# Substitutions in a minibinder against a Sinobaca inosine/xanthosine triphosphatase

The starting design was an 84-residue minibinder that met its target, an inosine/xanthosine triphosphatase from Sinobaca, through an N-terminal loop and two helices. All structures and outcomes here were model predictions, not experimental results.

Target sequence: MNPSPLITVGSLNETKINAVRSVYSEALQVIGKPVEVTISEQPMSDQETRQGAIERARACSDEGNWGIGLEGGIMLVDGTLYLCSWGALADGSRVYTASGARLALPEEFLISLREGKELKDIMDDYTSRSGVSHQEGAVGVFTNGMISRTSMFSHIVQLLEGQRQHFRQQ

Starting binder: SNANKPTPAENKKVFEIIMDWVRQIQELEEEDEQDDGDDEGARKRAIERLRLRYKIAFFLQLINVDLLSEEELAELIKGVASAF

In silico complex, binder last:
């Protein structure tokens, strides 16, 4: 009987680790590991966000063990500010990638961005709270709690695992 | 006012931010030209340049070029071309 893989998430963020755990059987071991990436703490494009997810996944993959990377960011589409999100799964043979939620952010955030503020600070000001980016985040705030950060990332993990299962059957 | 359109003051701030990042890339490139065999330093500088380029690319979508002087626009085009 082949041993079950260790699944390593390329982050110590508990929300991301829990998102992965929510998709896989409790029999599979899921751990977090810090990863140095080439992207910023606040990714500012679809491309940068996806690159970060891939780097995190690859850094955690080795023989018999899988790496998963999850990343949130922002981007512009036709001048409208969006939240974006990406994931990658490296299973030793392939790197699967998928994007998840895209959500328009308030137009007035562009004023604060032009002033050089970062989204985490803009969100804290908007909510009159601190540390929102590590709690419900923009997705939780702007969906009125209908979508949690955990479920946003869990959906990406489902996409990745679904891809892996499909292509492993080919 | 329209949040999608910057005021002249907001636009000037965006321009100054972009040009500061361009200058930082140029300084990192100059350090690379003078560096002899420091692989870790070169790796860190390459990462920092990449991060600056992502930021510049985002902020270029926020600037209104019609609010720039001819001199500022020329400076922006030259600086961005050199950074990428």
């Amino acid at each position: 009987m082949n041993p079950s893989p260790l699944i390593t998430v390329g982050s110590l963020n508990e929300t991301k680790i829990n998102a992965v755990r929510s998709v896989y059987s409790e029999a599979l071991q899921v751990i977090g590991k810090p990863v140095e990436v080439t992207i910023s703490e606040q990714p500012m494009s679809d491309q940068e966000t996806r690159q970060g997810a891939i780097e995190r996944a690859r850094a955690c993959s080795d023989e018999g063990n899988w790496g998963i990377g999850l990343e949130g960011g922002i981007m512009l589409v036709d001048g409208t500010l969006y939240l974006c999100s990406w994931g990658a799964l490296a299973d030793g043979s392939r790197v699967y990638t998928a994007s998840g939620a895209r959500l328009a952010l308030p137009e007035e955030f562009l004023i604060s961005l032009r002033e050089g503020k970062e989204l985490k600070d803009i969100m804290d000001d908007y909510t009159s709270r601190s540390g929102v980016s590590h709690q419900e985040g923009a997705v939780g705030v702007f969906t009125n709690g209908m979508i949690s950060r955990t479920s946003m990332f869990s959906h990406i993990v489902q996409l990745l695992e679904g891809q892996r299962q499909h292509f492993r059957q080919q | 006012s329209n949040a999608n359109k910057p005021t002249p003051a907001e636009n000037k701030k965006v321009f100054e931010i972009i040009m500061d990042w361009v200058r930082q890339i140029q300084e990192l490139e100059e350090e690379d030209e003078q560096d002899d065999g420091d692989d870790e330093g070169a790796r860190k500088r390459a990462i920092e340049r990449l991060r600056l380029r992502y930021k510049i690319a985002f902020f270029l979508q926020l600037i209104n070029v019609d609010l720039l002087s001819e001199e500022e626009l020329a400076e922006l085009i030259k600086g961005v071309a050199s950074a990428f």

The binder's loop and first helix lay against the target helix bearing E107, I111, R114 and E115. Its second helix ran from the target's E36–S40 loop, past E48, to a hydrophobic patch formed by M44, I74, L76, L81 and L113. Each mutant was made from, and compared with, the parent sequence, meaning the best design up to that point.

## 1. A3K and L62F

Binder A3, in the loop, touched target E107 and I111, while L62, in helix 2, touched L76 and R114. Both hydrogen-bonded to R114 through their backbones. For this binder, the pair was predicted to hinder binding severely. K3 kept only E107, and although F62 reached L110, both backbone bonds disappeared. Larger side chains may have held the main chain away from R114.

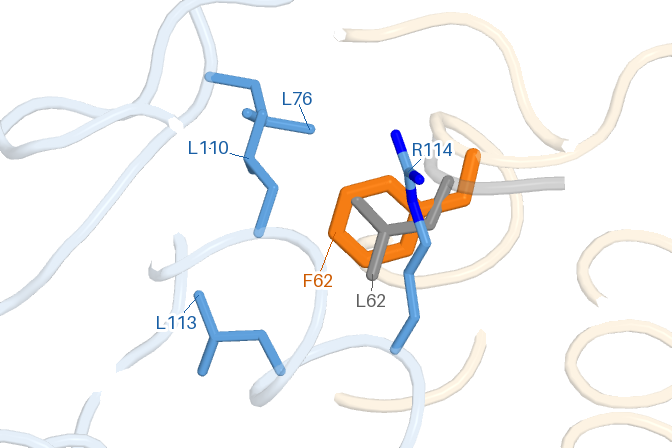
L62F beside target L76, L110, L113 and R114, with the old side chain gray, the new one orange and target residues blue. In every panel, a dashed line is a polar contact in that particular model; the description keeps to bonds found in a majority of the models.

## 2. N4K and Y54R

Binder N4, in the loop, hydrogen-bonded to target E107, and Y54, in helix 2, rested against E48. When these substitutions were modeled, the complex was stabilized, and the mutant became the parent sequence. K4 formed a salt bridge with E107 and a hydrogen bond to T80, keeping its backbone bond to R114. R54 paired with E48 and bonded to the T38 backbone, while binder E10 gained a salt bridge to R114. Matching positive charges to target glutamates probably helped, though neither substitution was tested alone.

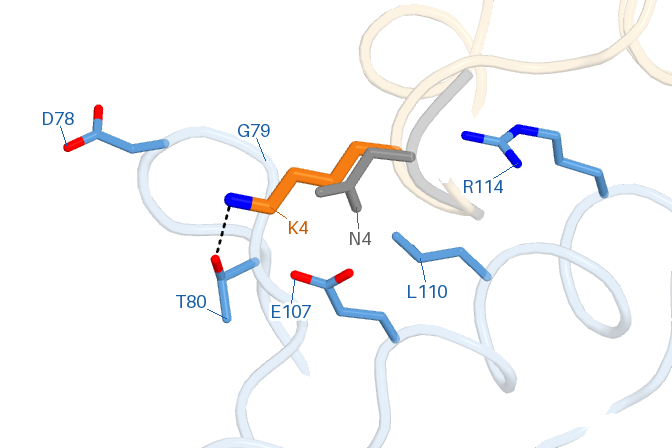
N4K with target T80, E107 and R114.

## 3. R43E and L62R

In helix 2, binder R43 formed a salt bridge with target E36, and L62 sat against L76 and R114. The binder bearing both substitutions was predicted to engage the target far less tightly than the parent sequence did. It could not be placed reliably. Like charges may explain this, since E43 would face E36 and R62 would lie beside R114.

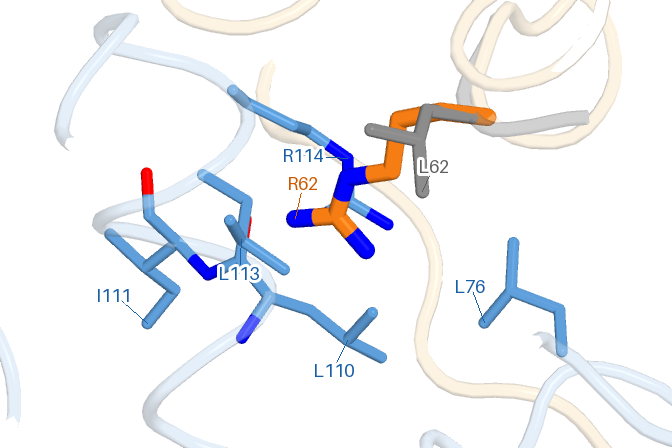
L62R laid onto the earlier design's pose, near target L76, L113 and R114.

## 4. P6W and K55N

Binder P6, in the loop, leaned on target R114, while K55, in helix 2, only grazed S40 and M44. Together, the substitutions were predicted to hinder binding greatly, leaving no dependable arrangement of the complex. Trading a compact, rigid proline for tryptophan could have disturbed the loop, but K55N may also have contributed.

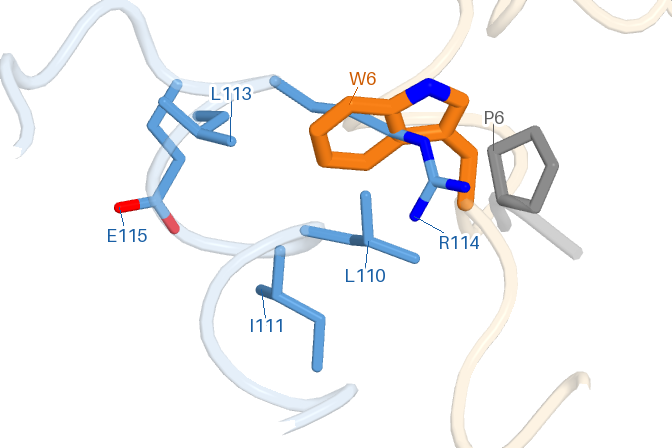
P6W laid onto the earlier design's pose, near target I111, R114 and E115.

## 5. I47S and L62E

Along helix 2, binder I47 covered target T38, and L62 contacted L76 and R114. When this mutant was modeled, the complex was strongly destabilized and its geometry became uncertain. Both substitutions removed nonpolar surface. A glutamate might pair with R114, but partly burying its charge beside L76 would probably be costly.

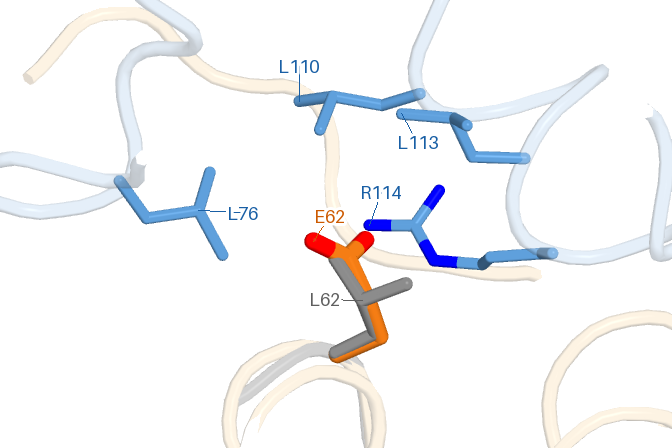
L62E laid onto the earlier design's pose, near target L76, L113 and R114.

## 6. I47L and F58R

Binder I47 touched target T38, and F58, further along helix 2, nestled among M44, I74, L76, L81 and L113. The binder bearing these substitutions was predicted to hold the target far less tightly than its parent, with no trustworthy docking. I47L was chemically mild, so I suspected the arginine, whose charge would find little compensation in that hydrophobic patch.

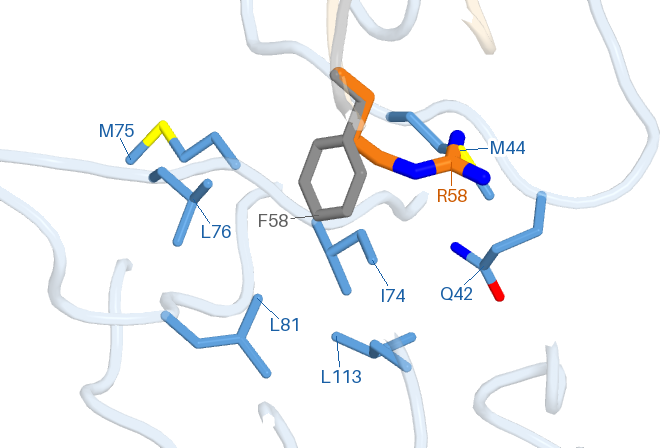
F58R laid onto the earlier design's pose, among target M44, I74, L76, L81 and L113.

## 7. I17V and R51E

Binder I17, in helix 1, brushed target R114, E115 and G116. R51, in helix 2, lay against I39 and hydrogen-bonded to the backbone of V37, T38 and I39. The pair was predicted to hinder binding severely, and no reliable complex emerged. A carboxylate may have been unwelcome near backbone carbonyls and the target's acidic residues, although I17V could not be excluded.

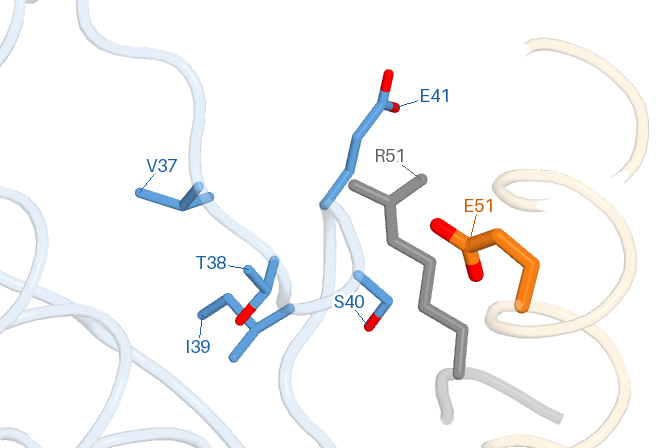
R51E beside target V37, T38, I39 and S40.

## 8. K5E and E10L

Binder K5, in the loop, made only glancing contact with target R114, whereas E10, in helix 1, formed a salt bridge with it. When both substitutions were modeled, the complex was essentially unaffected, and the parent sequence was retained. E5 stayed peripheral, and L10 settled against R114 and E115. Contact with the aliphatic parts of those side chains may have offset the lost ion pair.

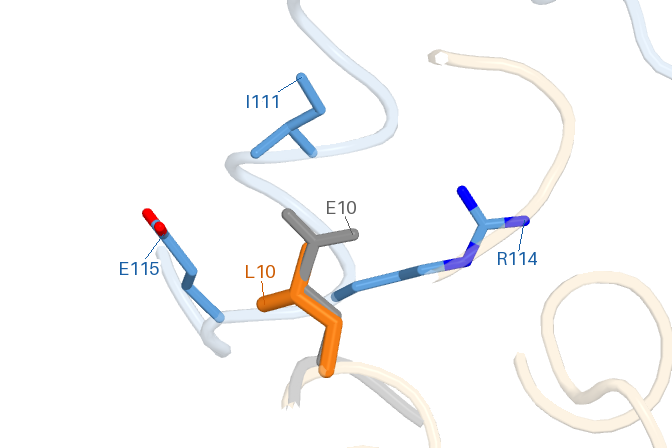
E10L with target I111, R114 and E115.

## 9. P6Q and F59L

Binder P6 rested on target R114, and F59, in helix 2, on L113. The binder bearing this pair was predicted to engage the target far less tightly than the parent sequence, and its position was left unresolved. Leucine preserved hydrophobic character, and proline had also been removed in mutant 4, so loss of loop rigidity was a plausible but unproven cause.

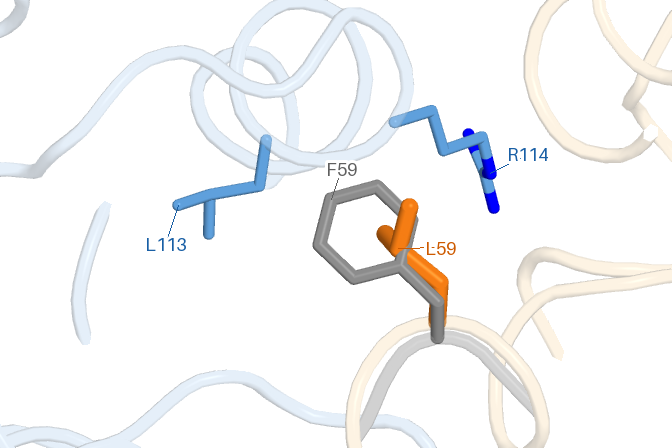
F59L near target L113 and R114.

## 10. F59Q and Q61E

In helix 2, binder F59 contacted target L113, and Q61 contacted L76. For this binder, the substitutions were predicted to hinder binding. Q59 hydrogen-bonded to the L113 backbone and E61 stayed against L76, but binder L62 lost its backbone bond to R114. Helix 1 gained contacts with E115, including a salt bridge from K13. These apparently did not repay the added polarity beside the target's leucines.

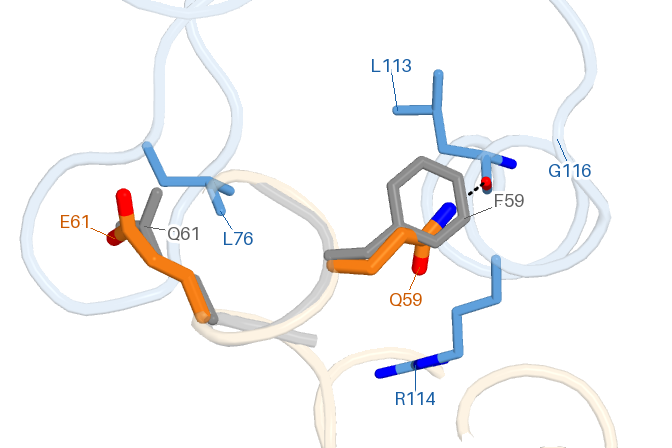
F59Q and Q61E with target L76, L113 and R114.

## 11. K13R and L62Y

Binder K13, in helix 1, lay against target E115, and L62 against L76 and R114. When this mutant was modeled, the complex was greatly destabilized, with no convincing placement of the binder. K13R conserved the charge, so a bulky tyrosine crowding the leucine's site seemed the likelier cause.

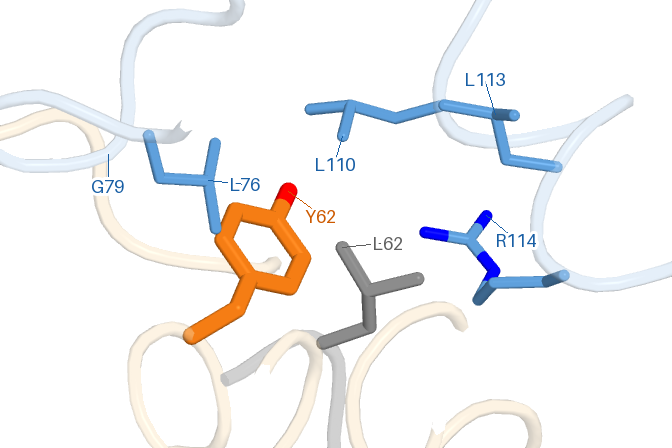
L62Y near target L76, L110, L113 and R114.

## 12. K55H and L62F

Binder K55 skimmed target S40 and M44, while L62 supplied both nonpolar contact and a backbone bond to R114. The binder bearing these substitutions was predicted to bind far less tightly than its parent and could not be docked with confidence. L62F had also accompanied a large predicted loss in mutant 1, suggesting that the site suited leucine's shape better than a ring.

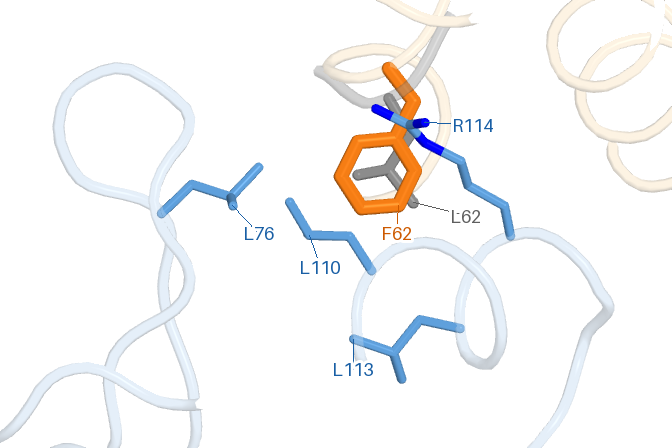
L62F near target L76, L110, L113 and R114.

## 13. K4D and K13H

Binder K4 engaged target T80, E107 and R114, and K13 touched E115. This pair was predicted to hinder binding. H13 stayed against E115 and bonded to its backbone, but D4 only brushed G79 and R114. Binder A3 also lost I111, and E10 lost its salt bridge. Placing a negative charge near E107 probably loosened the loop, though the histidine's share was unknown.

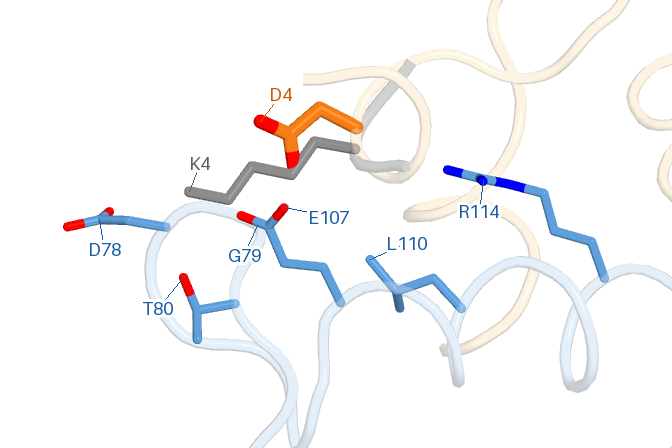
K4D with target G79, T80, E107 and R114.

## 14. K5I and R51I

Binder K5 lay at the margin of target R114, while R51 hydrogen-bonded along the V37–I39 backbone. When the two isoleucines were modeled, the complex was stabilized, and this mutant became the parent sequence. I5 remained marginal, and I51 fitted against I39 and S40 without the arginine's hydrogen bonds. Those bonds were evidently dispensable here, so any harm from R51E more likely came from its negative charge. Nonpolar contact at 51 may explain the gain, but K5I could have contributed.

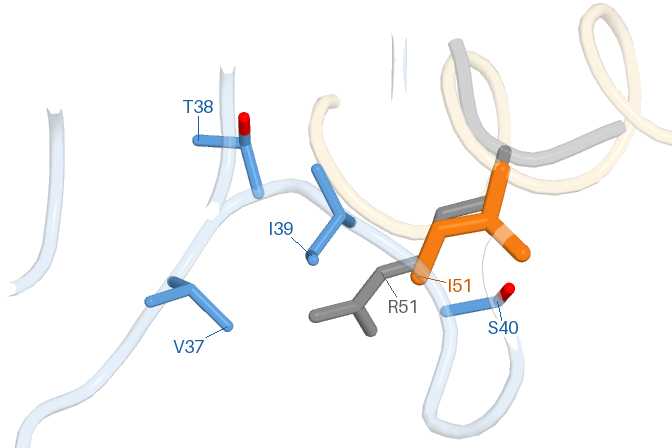
R51I beside target V37, T38, I39 and S40.

## 15. V14D and I17Y

In helix 1, binder V14 touched target R114, and I17 grazed R114 through G116. The binder bearing these substitutions was predicted to engage the target far less tightly than the parent sequence. D14 formed a salt bridge with R114, and Y17 pressed against the same arginine, but the binder shifted. Its A3 lost E107, I111 and the backbone bond to R114, and its E10 approached the like-charged E107. The new contacts seemed to come at the loop's expense.

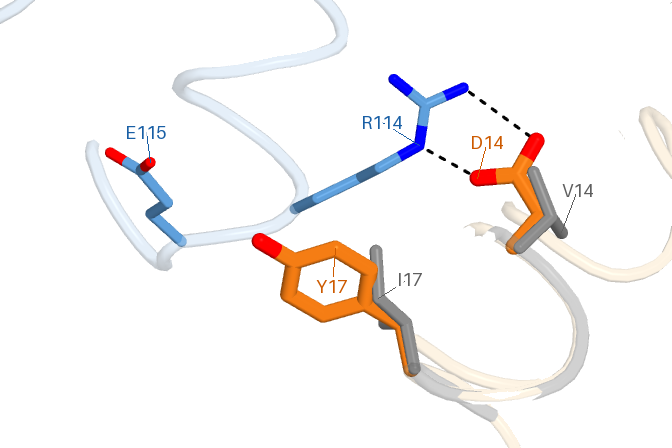
V14D and I17Y near target R114 and E115, with the old binder laid onto the new pose.

## 16. E33A and F59M

Binder E33, in helix 1, had no persistent target contact, and F59 rested on target L113. For this binder, the pair was predicted to help binding, and the mutant became the parent sequence. A33 stayed clear of the target, M59 lay against R114, and binder L62 picked up contacts with L76 and L113. Flexible methionine may have let helix 2 settle more closely, although alanine could also have helped by favoring helix formation.

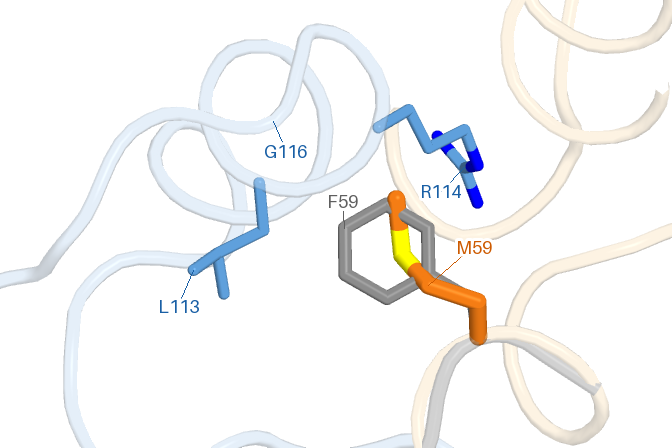
F59M with target L113, R114 and G116.

## 17. K13R and D36E

Binder K13 contacted target E115, while binder D36, in the loop between the helices, made no lasting contact. When these substitutions were modeled, the complex was largely unaffected, and the parent sequence was kept. R13 only skimmed R114 and E115, and the binder's new E36 stayed off the interface. This tolerance of K13R, albeit in a different parent, pointed further toward L62Y as the problem in mutant 11.

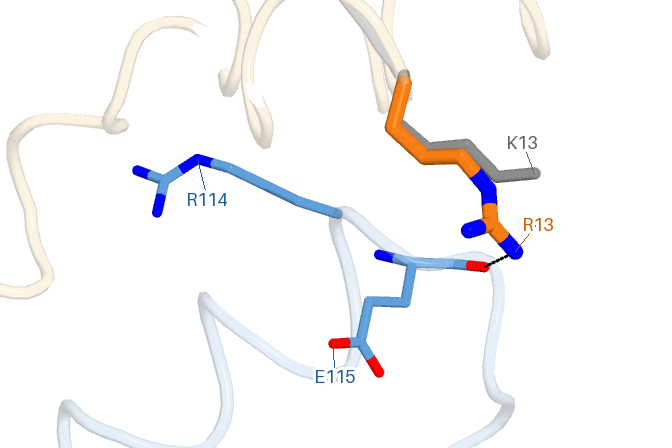
K13R near target R114 and E115.

## The resulting design

The best design was mutant 16, carrying N4K, K5I, E33A, R51I, Y54R and F59M. It was predicted to bind far better than the starting design, with a confidently modeled interface.

Final binder: SNAKIPTPAENKKVFEIIMDWVRQIQELEEEDAQDDGDDEGARKRAIERLILRRKIAFMLQLINVDLLSEEELAELIKGVASAF

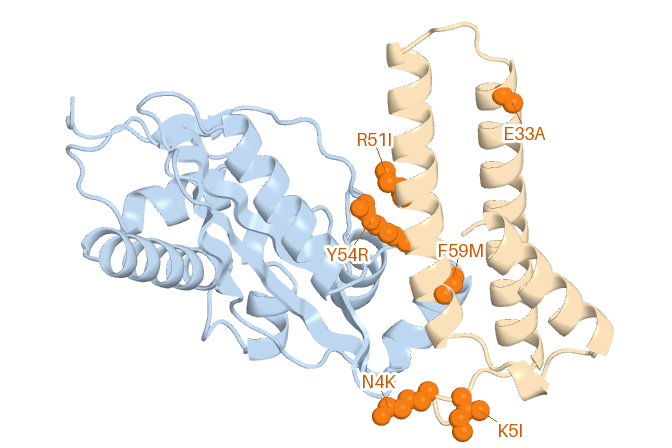
The whole final complex, with the target pale blue, the binder pale orange and side chains that differ from the start as orange spheres.

## What the predictions favored

Because substitutions came in pairs, these preferences remained inferences. At the target's hydrophobic patch, the predictions favored phenylalanine at binder position 58, flexible, nonpolar methionine at 59 and leucine at 62. Every mutant with a ring or charge at 62 fared far worse, as did the one with arginine at 58.

Target R114 was a hub, bonding to the binder backbone at 3, 4 and 62 and touching P6, V14 and M59. The models favored keeping A3 small, P6 rigid and V14 nonpolar, while position 10 accepted glutamate or leucine.

Elsewhere, they favored positive side chains at binder positions 4, 43 and 54, facing target E107, E36 and E48, and isoleucines at 47 and 51 against T38–S40. They argued against acids at 4, 43 and 51, added polarity beside the target's leucines, and bulk that displaced the binder's loop from R114.